The target is a HEPN domain-containing protein from Archaea, possibly a single domain of a longer chain. Its binding site is a largely helical surface, with aromatic and aliphatic side chains at the center and lysines and polar groups around the rim.

Target sequence: MNVDMKKLINDKKYCESVFRDYVKKRVLRKTDSKLFGKHLNKSLSNLEFANFILTEHDYSIKEKIPNKTFYDWCISIYYYAIYHSALALVAKIGYDSKSHLATITTIILFYYHQDNILKEEDINFLIEKIHLEKDEIDLILESKSLREKACYGTDESFELSQTKRLQRQTADFVNKIKRLLEE

Starting 90-residue minibinder: DEFFDFDDDDDDEAAMFAEFLLELISDLEDAGHLTSSQANRLMRRVVKFMFSDDFEDYFFKFFKFIFKAIRDDGDDDDDDDFDFDFDFDD

Predicted starting complex, target first:
């Protein structure tokens, strides 16, 4: 299925037609909207866990396992925090989604087009993090191996900088979603 | 290309957490903080529970347990200390 992301944002009727097609094909399935709380709790747990690793990395993990970093694991866990916050938004409307594109389409339709609660900036962040960068996790592992060889001696500070940026972005987004869902 | 666009992110997430725990256990064994017997027992528990519905709750408890054990215990411990009645099914 070829879905035009820019058209999802710029054309409400197109977005609605894509949403209805996902419902017809059962990519989006009706669920109890109260299950949004499970997804929100998973999102907050992942955020807390990645924050815990990042904090303990500087004190305990580096002491016990010198020359190892787990910043790439933090990046992946922050991804899942964002992912579950998106699923919470979809569940609040009454749908269960097993597709990143269906998740994004549903959010654009109901939270951007219909209610104007999320801004285009929030939508672009979501597209970047859960649609474009999921496949990039595997590429990051390959690129990390090359980067570790090329960036000898400075590898840890680059990864820490990336991880702290993602930490701030994830916390901001997840907490915004939490406030929206808890009113 | 006519099939549904399904993502297995929930399964991928559980596998990612399991790989993280297995890597951590291996690194602690290599650094001398776990014996081979302790490491093998912990690894088997991770694999056993990685497909449970509540794996991420068990994962968080499991991670804290391992980390607390290495922080508090530099002494020679019996392998049975890591085999507490650690009931992940509750």
């Amino acid at each position: 299925m070829n879905v035009d992301m820019k058209k999802l944002i710029n054309d409400k009727k197109y977005c609605e037609s894509v949403f209805r097609d996902y419902v017809k094909k059962r990519v989006l399935r009706k669920t109890d909207s109260k299950l949004f709380g499970k997804h929100l709790n998973k999102s907050l747990s992942n955020l807390e866990f990645a924050n815990f690793i990042l904090t303990e990395h500087d004190y305990s993990i580096k002491e016990k396992i010198p020359n190892k970093t787990f910043y790439d694991w933090c990046i992946s866990i922050y991804y899942y925090a964002i992912y579950h916050s998106a699923l919470a938004l979809v569940a609040k409307i009454g749908y269960d989604s097993k597709s990143h594109l269906a998740t994004i389409t549903t959010i654009i339709l109901f939270y951007y087009h219909q209610d104007n609660i999320l801004k285009e900036e929030d939508i672009n962040f979501l597209i970047e993090k859960i649609h474009l960068e999921k496949d990039e996790i595997d590429l990051i592992l390959e690129s990390k191996s090359l980067r570790e060889k090329a960036c000898y001696g400075t590898d840890e500070s680059f990864e820490l900088s990336q991880t702290k940026r993602l930490q701030r972005q994830t916390a901001d987004f997840v907490n915004k979603i939490k406030r929206l869902l808890e009113e | 290309d006519e099939f549904f666009d399904f993502d297995d992110d929930d399964d991928d997430e559980a596998a990612m957490f399991a790989e993280f725990l297995l890597e951590l256990i291996s690194d602690l064994e290599d650094a001398g903080h776990l014996t081979s017997s302790q490491a093998n027992r912990l690894m088997r528990r991770v694999v056993k529970f990685m497909f449970s519905d509540d794996f991420e709750d068990y994962f968080f408890k499991f991670f804290k347990f391992i980390f607390k054990a290495i922080r508090d215990d530099g002494d020679d411990d019996d392998d049975d200390d890591f085999d507490f009645d650690f009931d992940f099914d509750d």

All structures and outcomes here are computed, and none has been tested by experiment. The binder lays its first and third helices across the target's Phe49, Phe52, Ile53, Phe70 and Trp73. Each candidate is made from the best design so far, and its mutations are dropped unless noted.

The first candidate carries Asp7→Ala and Phe20→Ile. Asp7 hydrogen-bonds to the target's backbone at Lys98 and His100, while Phe20 rests against its Phe49, Ile53, Phe70 and Trp73. Predicted binding versus the starting design: equivalent. Ala7 only grazes the target, and Ile20 settles against Trp73 and Ile77. The loop's hydrogen bonds appear dispensable, and a smaller hydrophobe seems tolerable at position 20.

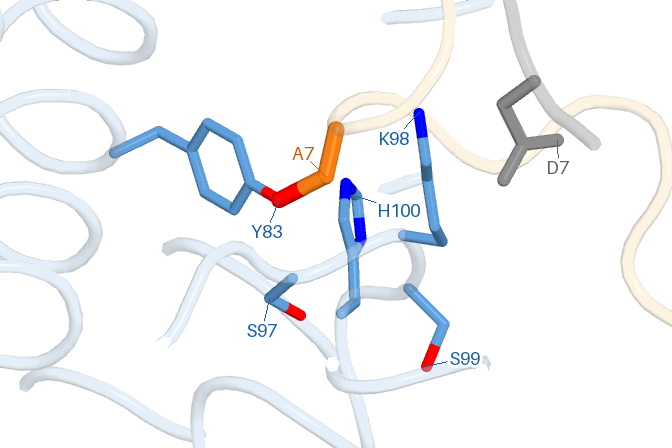
Asp7→Ala near the target's Lys98, Ser99 and His100, with the old binder laid onto the new pose; old side chains are gray, new ones orange and target residues blue. In every panel, a dashed line is a polar contact in that particular model; the discussion ignores those that don't recur across predictions.

Next come Ala31→Asn and Phe67→Ile. Ala31 brushes the target's Lys64, and Phe67 lies on its Glu56, Ser60 and Ile61. The pair seems favorable to predicted binding, and both are kept. Asn31 remains peripheral, while Ile67 retains Glu56 and Ile61. A compact hydrophobe may fit better here, though neither mutation can be credited alone.

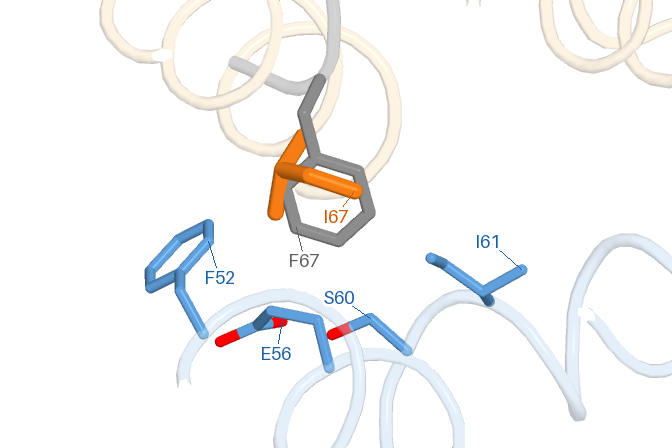
Phe67→Ile beside the target's Phe52, Glu56, Ser60 and Ile61.

Glu56→Ile replaces a binder acid that leans on the target's Lys42. The variant shows improved binding in the model and is carried forward. Ile56 keeps Lys42 and adds Ser45 and Asn46. Despite the nearby positive charge, this patch probably rewards nonpolar cover more than a carboxylate, which is costly to strip of water.

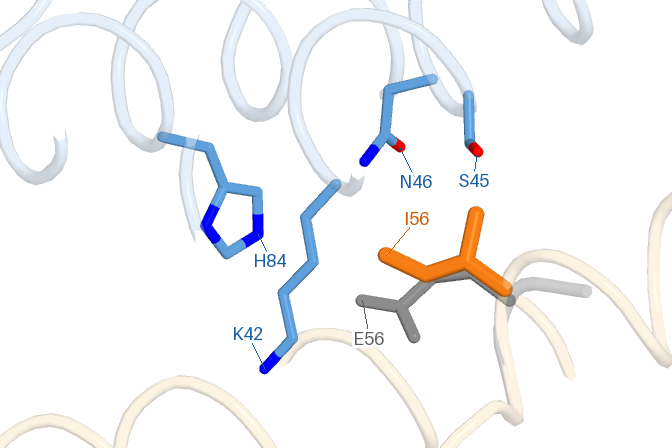
Glu56→Ile beside the target's Lys42, Ser45 and Asn46.

Leu21→Met alters a residue with no lasting target contact, and Phe60→His a ring seated on the target's Glu48, Phe49 and Phe52. Should both be adopted, the target is expected to be held more weakly. Met21 stays clear of the interface. His60 hydrogen-bonds to Ser45 and keeps Phe49 but leaves Glu48 and Phe52, suggesting a poor trade of packing for polarity.

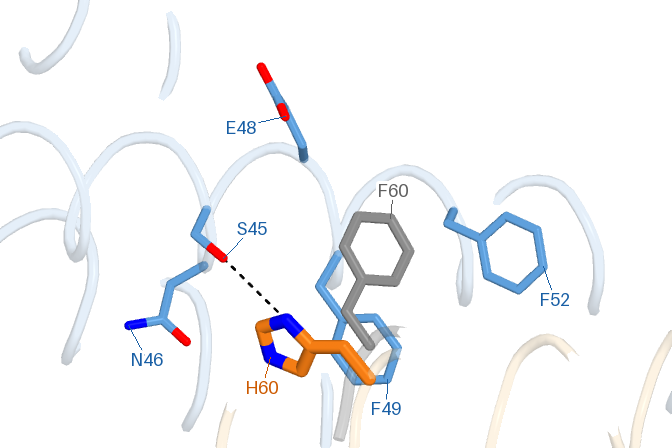
Phe60→His near the target's Ser45, Glu48, Phe49 and Phe52.

Another candidate combines Glu23→Asp and Ile70→Asp. Glu23 forms salt bridges with the target's Lys68 and Lys144 and a hydrogen bond with Trp73; Ile70 lies along its Lys64, with a backbone hydrogen bond. For the complex, this change is predicted to be strongly affinity-reducing. No reliable binding geometry emerges. Asp23 may fall short of its partners, or Asp70 may put charge where a hydrocarbon serves better.

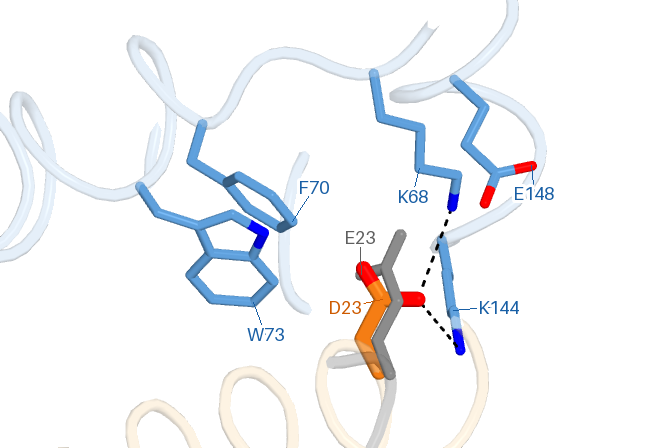
Glu23→Asp with the target's Lys68, Trp73 and Lys144.

Phe60→Asn and Phe63→His alter neighboring rings that share the target's Phe49 and Phe52, with Phe63 also reaching Ile53 and Ile61. Predicted binding versus the best design so far: far weaker. The model cannot place the binder with confidence, plausibly because two polar side chains cover this oily patch poorly.

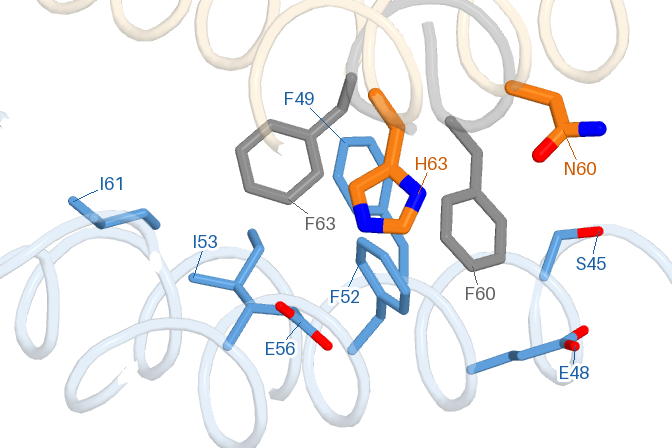
Phe60→Asn and Phe63→His, laid onto the earlier pose, near the target's Phe49, Phe52 and Ile53.

Asp5→Arg changes a loop residue skimming the target's Lys98 and Ser99, and Ile67→Trp one nestled against its Phe52, Glu56 and Ile61. Together they appear highly unfavorable to predicted binding. The binder's placement becomes uncertain. The bulky indole may not fit, although repulsion between Arg5 and the target's Lys98 could contribute.

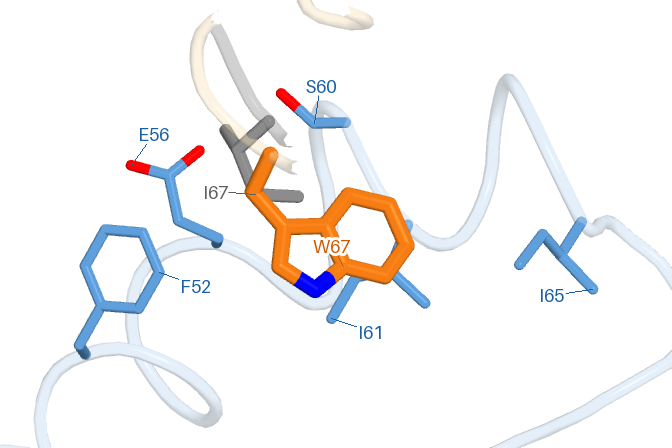
Ile67→Trp with the target's Phe52, Glu56 and Ile61.

Phe60→His now appears alone, again replacing the ring on the target's Glu48, Phe49 and Phe52. The variant shows greatly reduced binding in the model. His60 hydrogen-bonds to Asn46 and the backbone of Ser45 but abandons Glu48 and Phe52. This mutation is therefore enough to do the damage, probably through lost nonpolar contact. The contacts do not explain the milder loss alongside Leu21→Met.

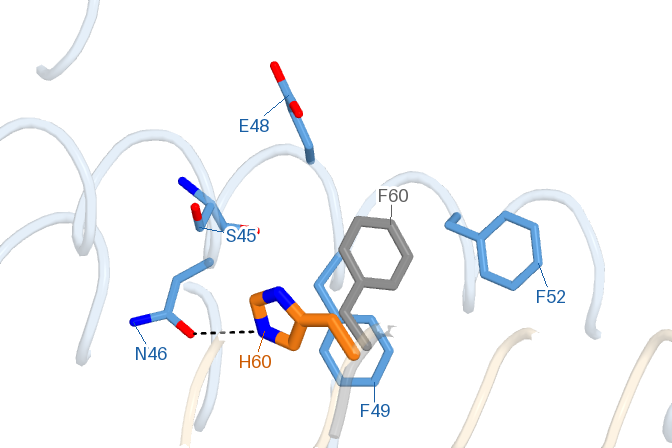
Phe60→His near the target's Ser45, Asn46, Phe49 and Phe52.

Phe6→Glu changes a loop residue that has no persistent partner on the target. If it is adopted, the target is expected to be held about as tightly. Glu6 gains a hydrogen bond to the target's His100 and a salt bridge to Lys134, but approaches Asp138. Repulsion and competition from water may cancel the gains.

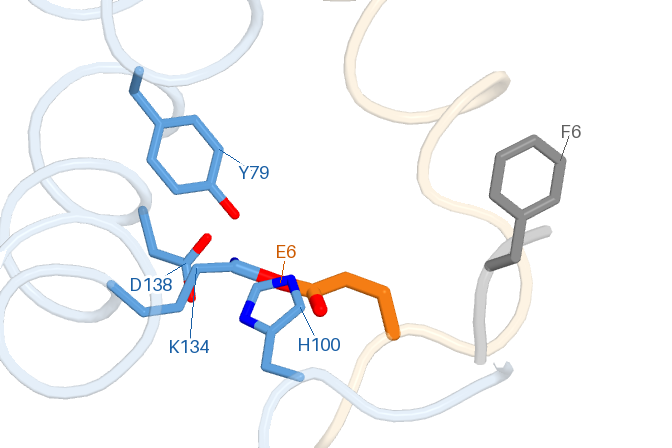
Phe6→Glu near the target's His100, Lys134 and Asp138, with the old binder laid onto the new pose.

Ile67→His and Ile70→Tyr replace the side chain on the target's Phe52, Glu56 and Ile61 and the one along its Lys64. The combination is predicted to reduce affinity sharply. No dependable arrangement of the complex is found. Rings with polar groups may suit this stretch less than aliphatic chains, though either mutation could be responsible.

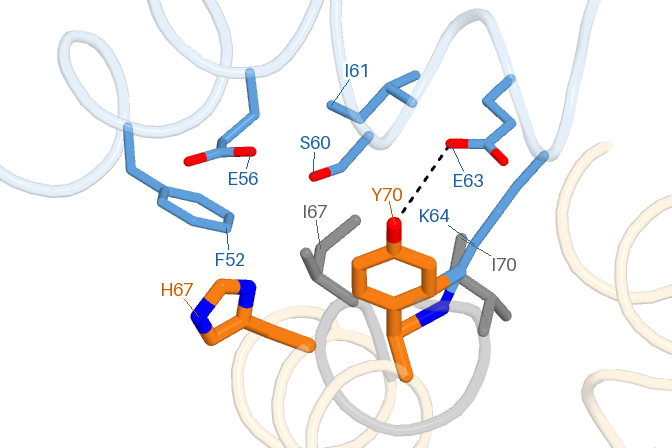
Ile67→His and Ile70→Tyr with the target's Phe52, Glu56, Ile61 and Lys64.

Ile56→Val trims the residue covering the target's Lys42, Ser45 and Asn46, while Asp73→Glu lengthens one just within reach of its Lys64. Computed binding versus the best design so far: equivalent. Val56 preserves all those contacts, so a smaller branched hydrophobe apparently suffices. Glu73 forms a salt bridge with the target's Lys64, perhaps too exposed to matter.

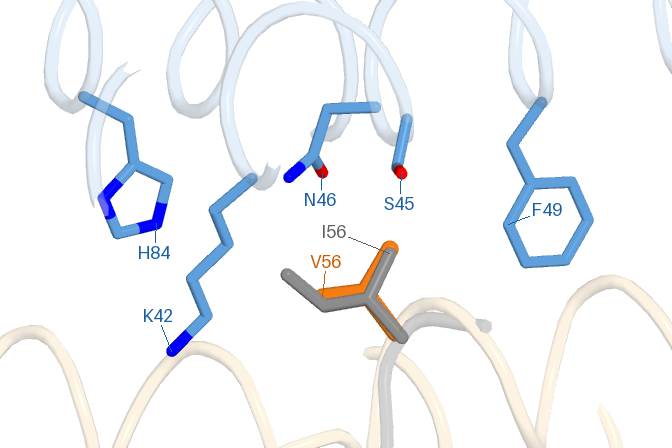
Ile56→Val beside the target's Lys42, Ser45 and Asn46.

In Leu24→Asp and Phe63→Met, the old leucine touches the target's Phe70, and the old ring its Phe49, Phe52, Ile53 and Ile61. The pair looks very unfavorable to predicted binding. The model offers no trustworthy pose. Burying a carboxylate against a phenyl ring is probably costly, and flexible methionine may not replace a flat aromatic face.

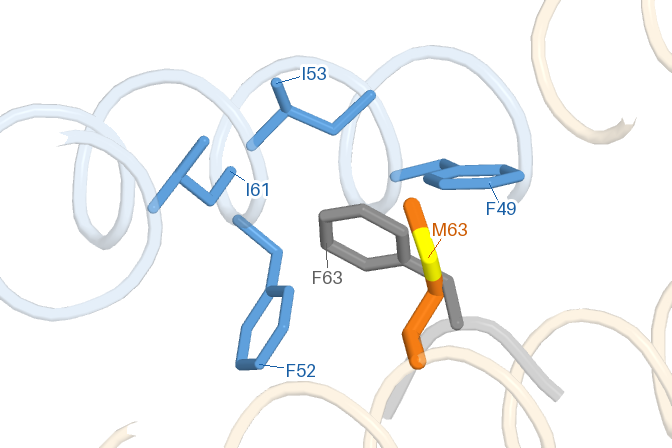
Phe63→Met, laid onto the earlier pose, among the target's Phe49, Phe52, Ile53 and Ile61.

Phe17→Leu alters a contact with the target's Phe49 and Ile77. Its companion, Asp27→Glu, extends an acid that touches the target's Ile65 and forms a salt bridge with Lys68. The variant shows improved computed binding, and both mutations are retained. Leu17 and Glu27 keep the same neighbors, though the salt bridge disappears. A subtly better fit is possible, but the contacts do not explain the gain.

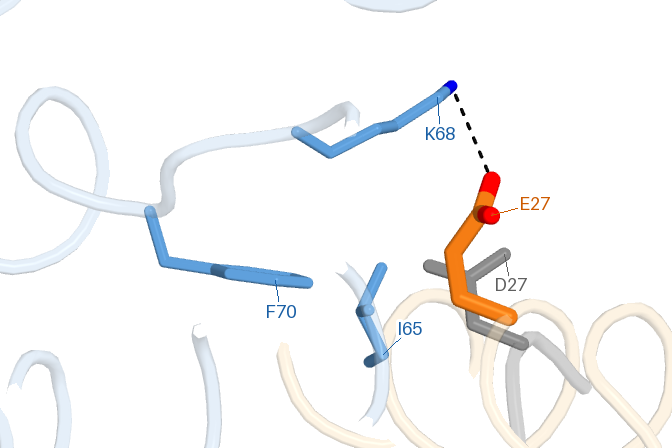
Asp27→Glu beside the target's Ile65, Lys68 and Phe70.

Glu13→Asn is paired with Phe60→His. Glu13 hydrogen-bonds to the target's Asn46 and His84 and rests on Tyr80; Phe60 still covers Glu48, Phe49 and Phe52. With both adopted, the target is expected to be held much more weakly. Asn13 reproduces the glutamate's contacts, whereas His60 retains only Glu48. Given its earlier effect alone, the histidine is the likelier cause.

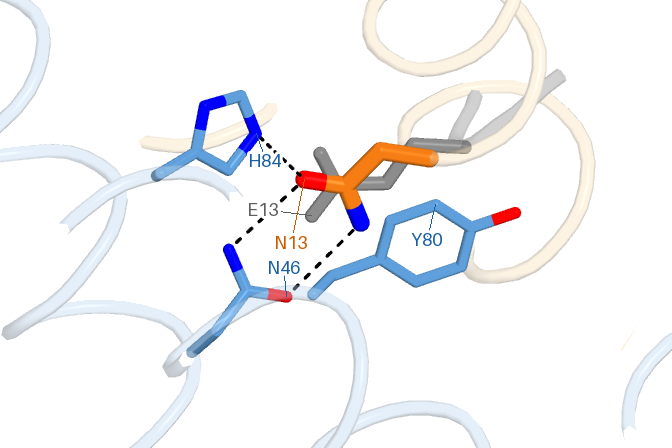
Glu13→Asn beside the target's Asn46, Tyr80 and His84.

Phe6→Met changes a residue now grazing the target's Lys98, and Phe60→Lys removes the ring from its Glu48, Phe49 and Phe52. This is predicted to be a strongly affinity-reducing change. Met6 meets the target's Val27 and Lys98. Lys60 keeps Phe49 but turns to hydrogen-bond with Ser45 and Asn46, and the binder's Ile56 loses its contacts. Again, polar bonds seem unable to replace the phenyl ring.

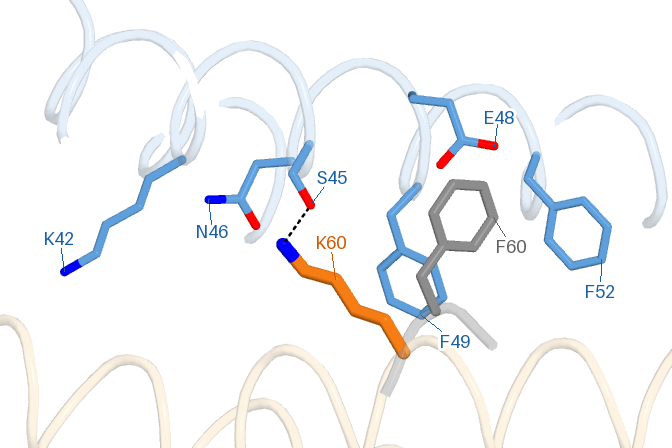
Phe60→Lys near the target's Ser45, Asn46, Phe49 and Phe52.

Glu27→Arg reverses the charge lying against the target's Ile65 and Lys68, while Asn31→Ser shortens a residue at the fringe of its Lys64, Ile65 and Pro66. Predicted binding versus the best design so far: weaker. Arg27 keeps Ile65 but brings positive charge close to Lys68, and the binder's His33 loses a hydrogen bond to the target's Lys64 backbone. Repulsion is a plausible cause, although Ser31 may share in the effect.

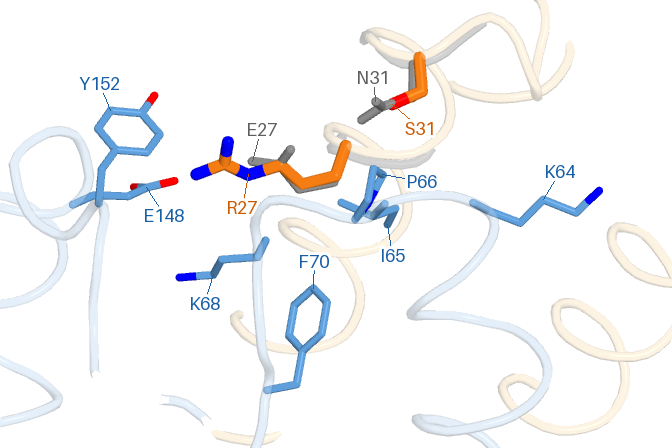
Glu27→Arg and Asn31→Ser near the target's Lys64, Ile65, Pro66 and Lys68.

The best design overall combines Phe17→Leu, Asp27→Glu, Ala31→Asn, Glu56→Ile and Phe67→Ile. It is predicted to bind far better than the starting design, with a confidently modelled interface.

Final sequence: DEFFDFDDDDDDEAAMLAEFLLELISELEDNGHLTSSQANRLMRRVVKFMFSDDFIDYFFKFFKFIIKAIRDDGDDDDDDDFDFDFDFDD

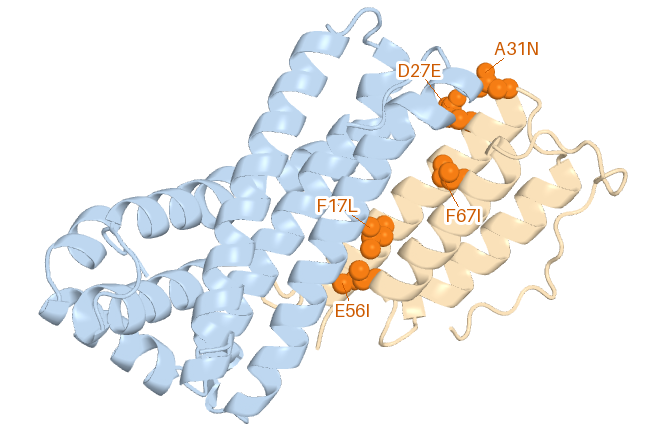
The final complex, with the target pale blue, the binder pale orange and side chains that differ from the start as orange spheres.

The predictions favor a continuous hydrophobic cover over this target's center. On the binder's third helix, that means phenylalanine at position 60 against the target's Phe49 and Phe52, and probably at 63 too, flanked by isoleucine or valine at 56 and isoleucines at 67 and 70. On the first helix, Met16, Leu17, Phe20 and Leu24 cover the target's Phe49, Phe70, Trp73 and Ile77. At the rim, the favored design places a hydrogen-bonding side chain at 13 and glutamates at 23 and 27, while extra salt bridges from loops bring no predicted gain. The clearest thing to avoid is a polar residue at binder position 60. Paired mutations also caution against polar or charged groups at 24, 63 and 70, tryptophan or histidine at 67, and positive charge facing the target's Lys68.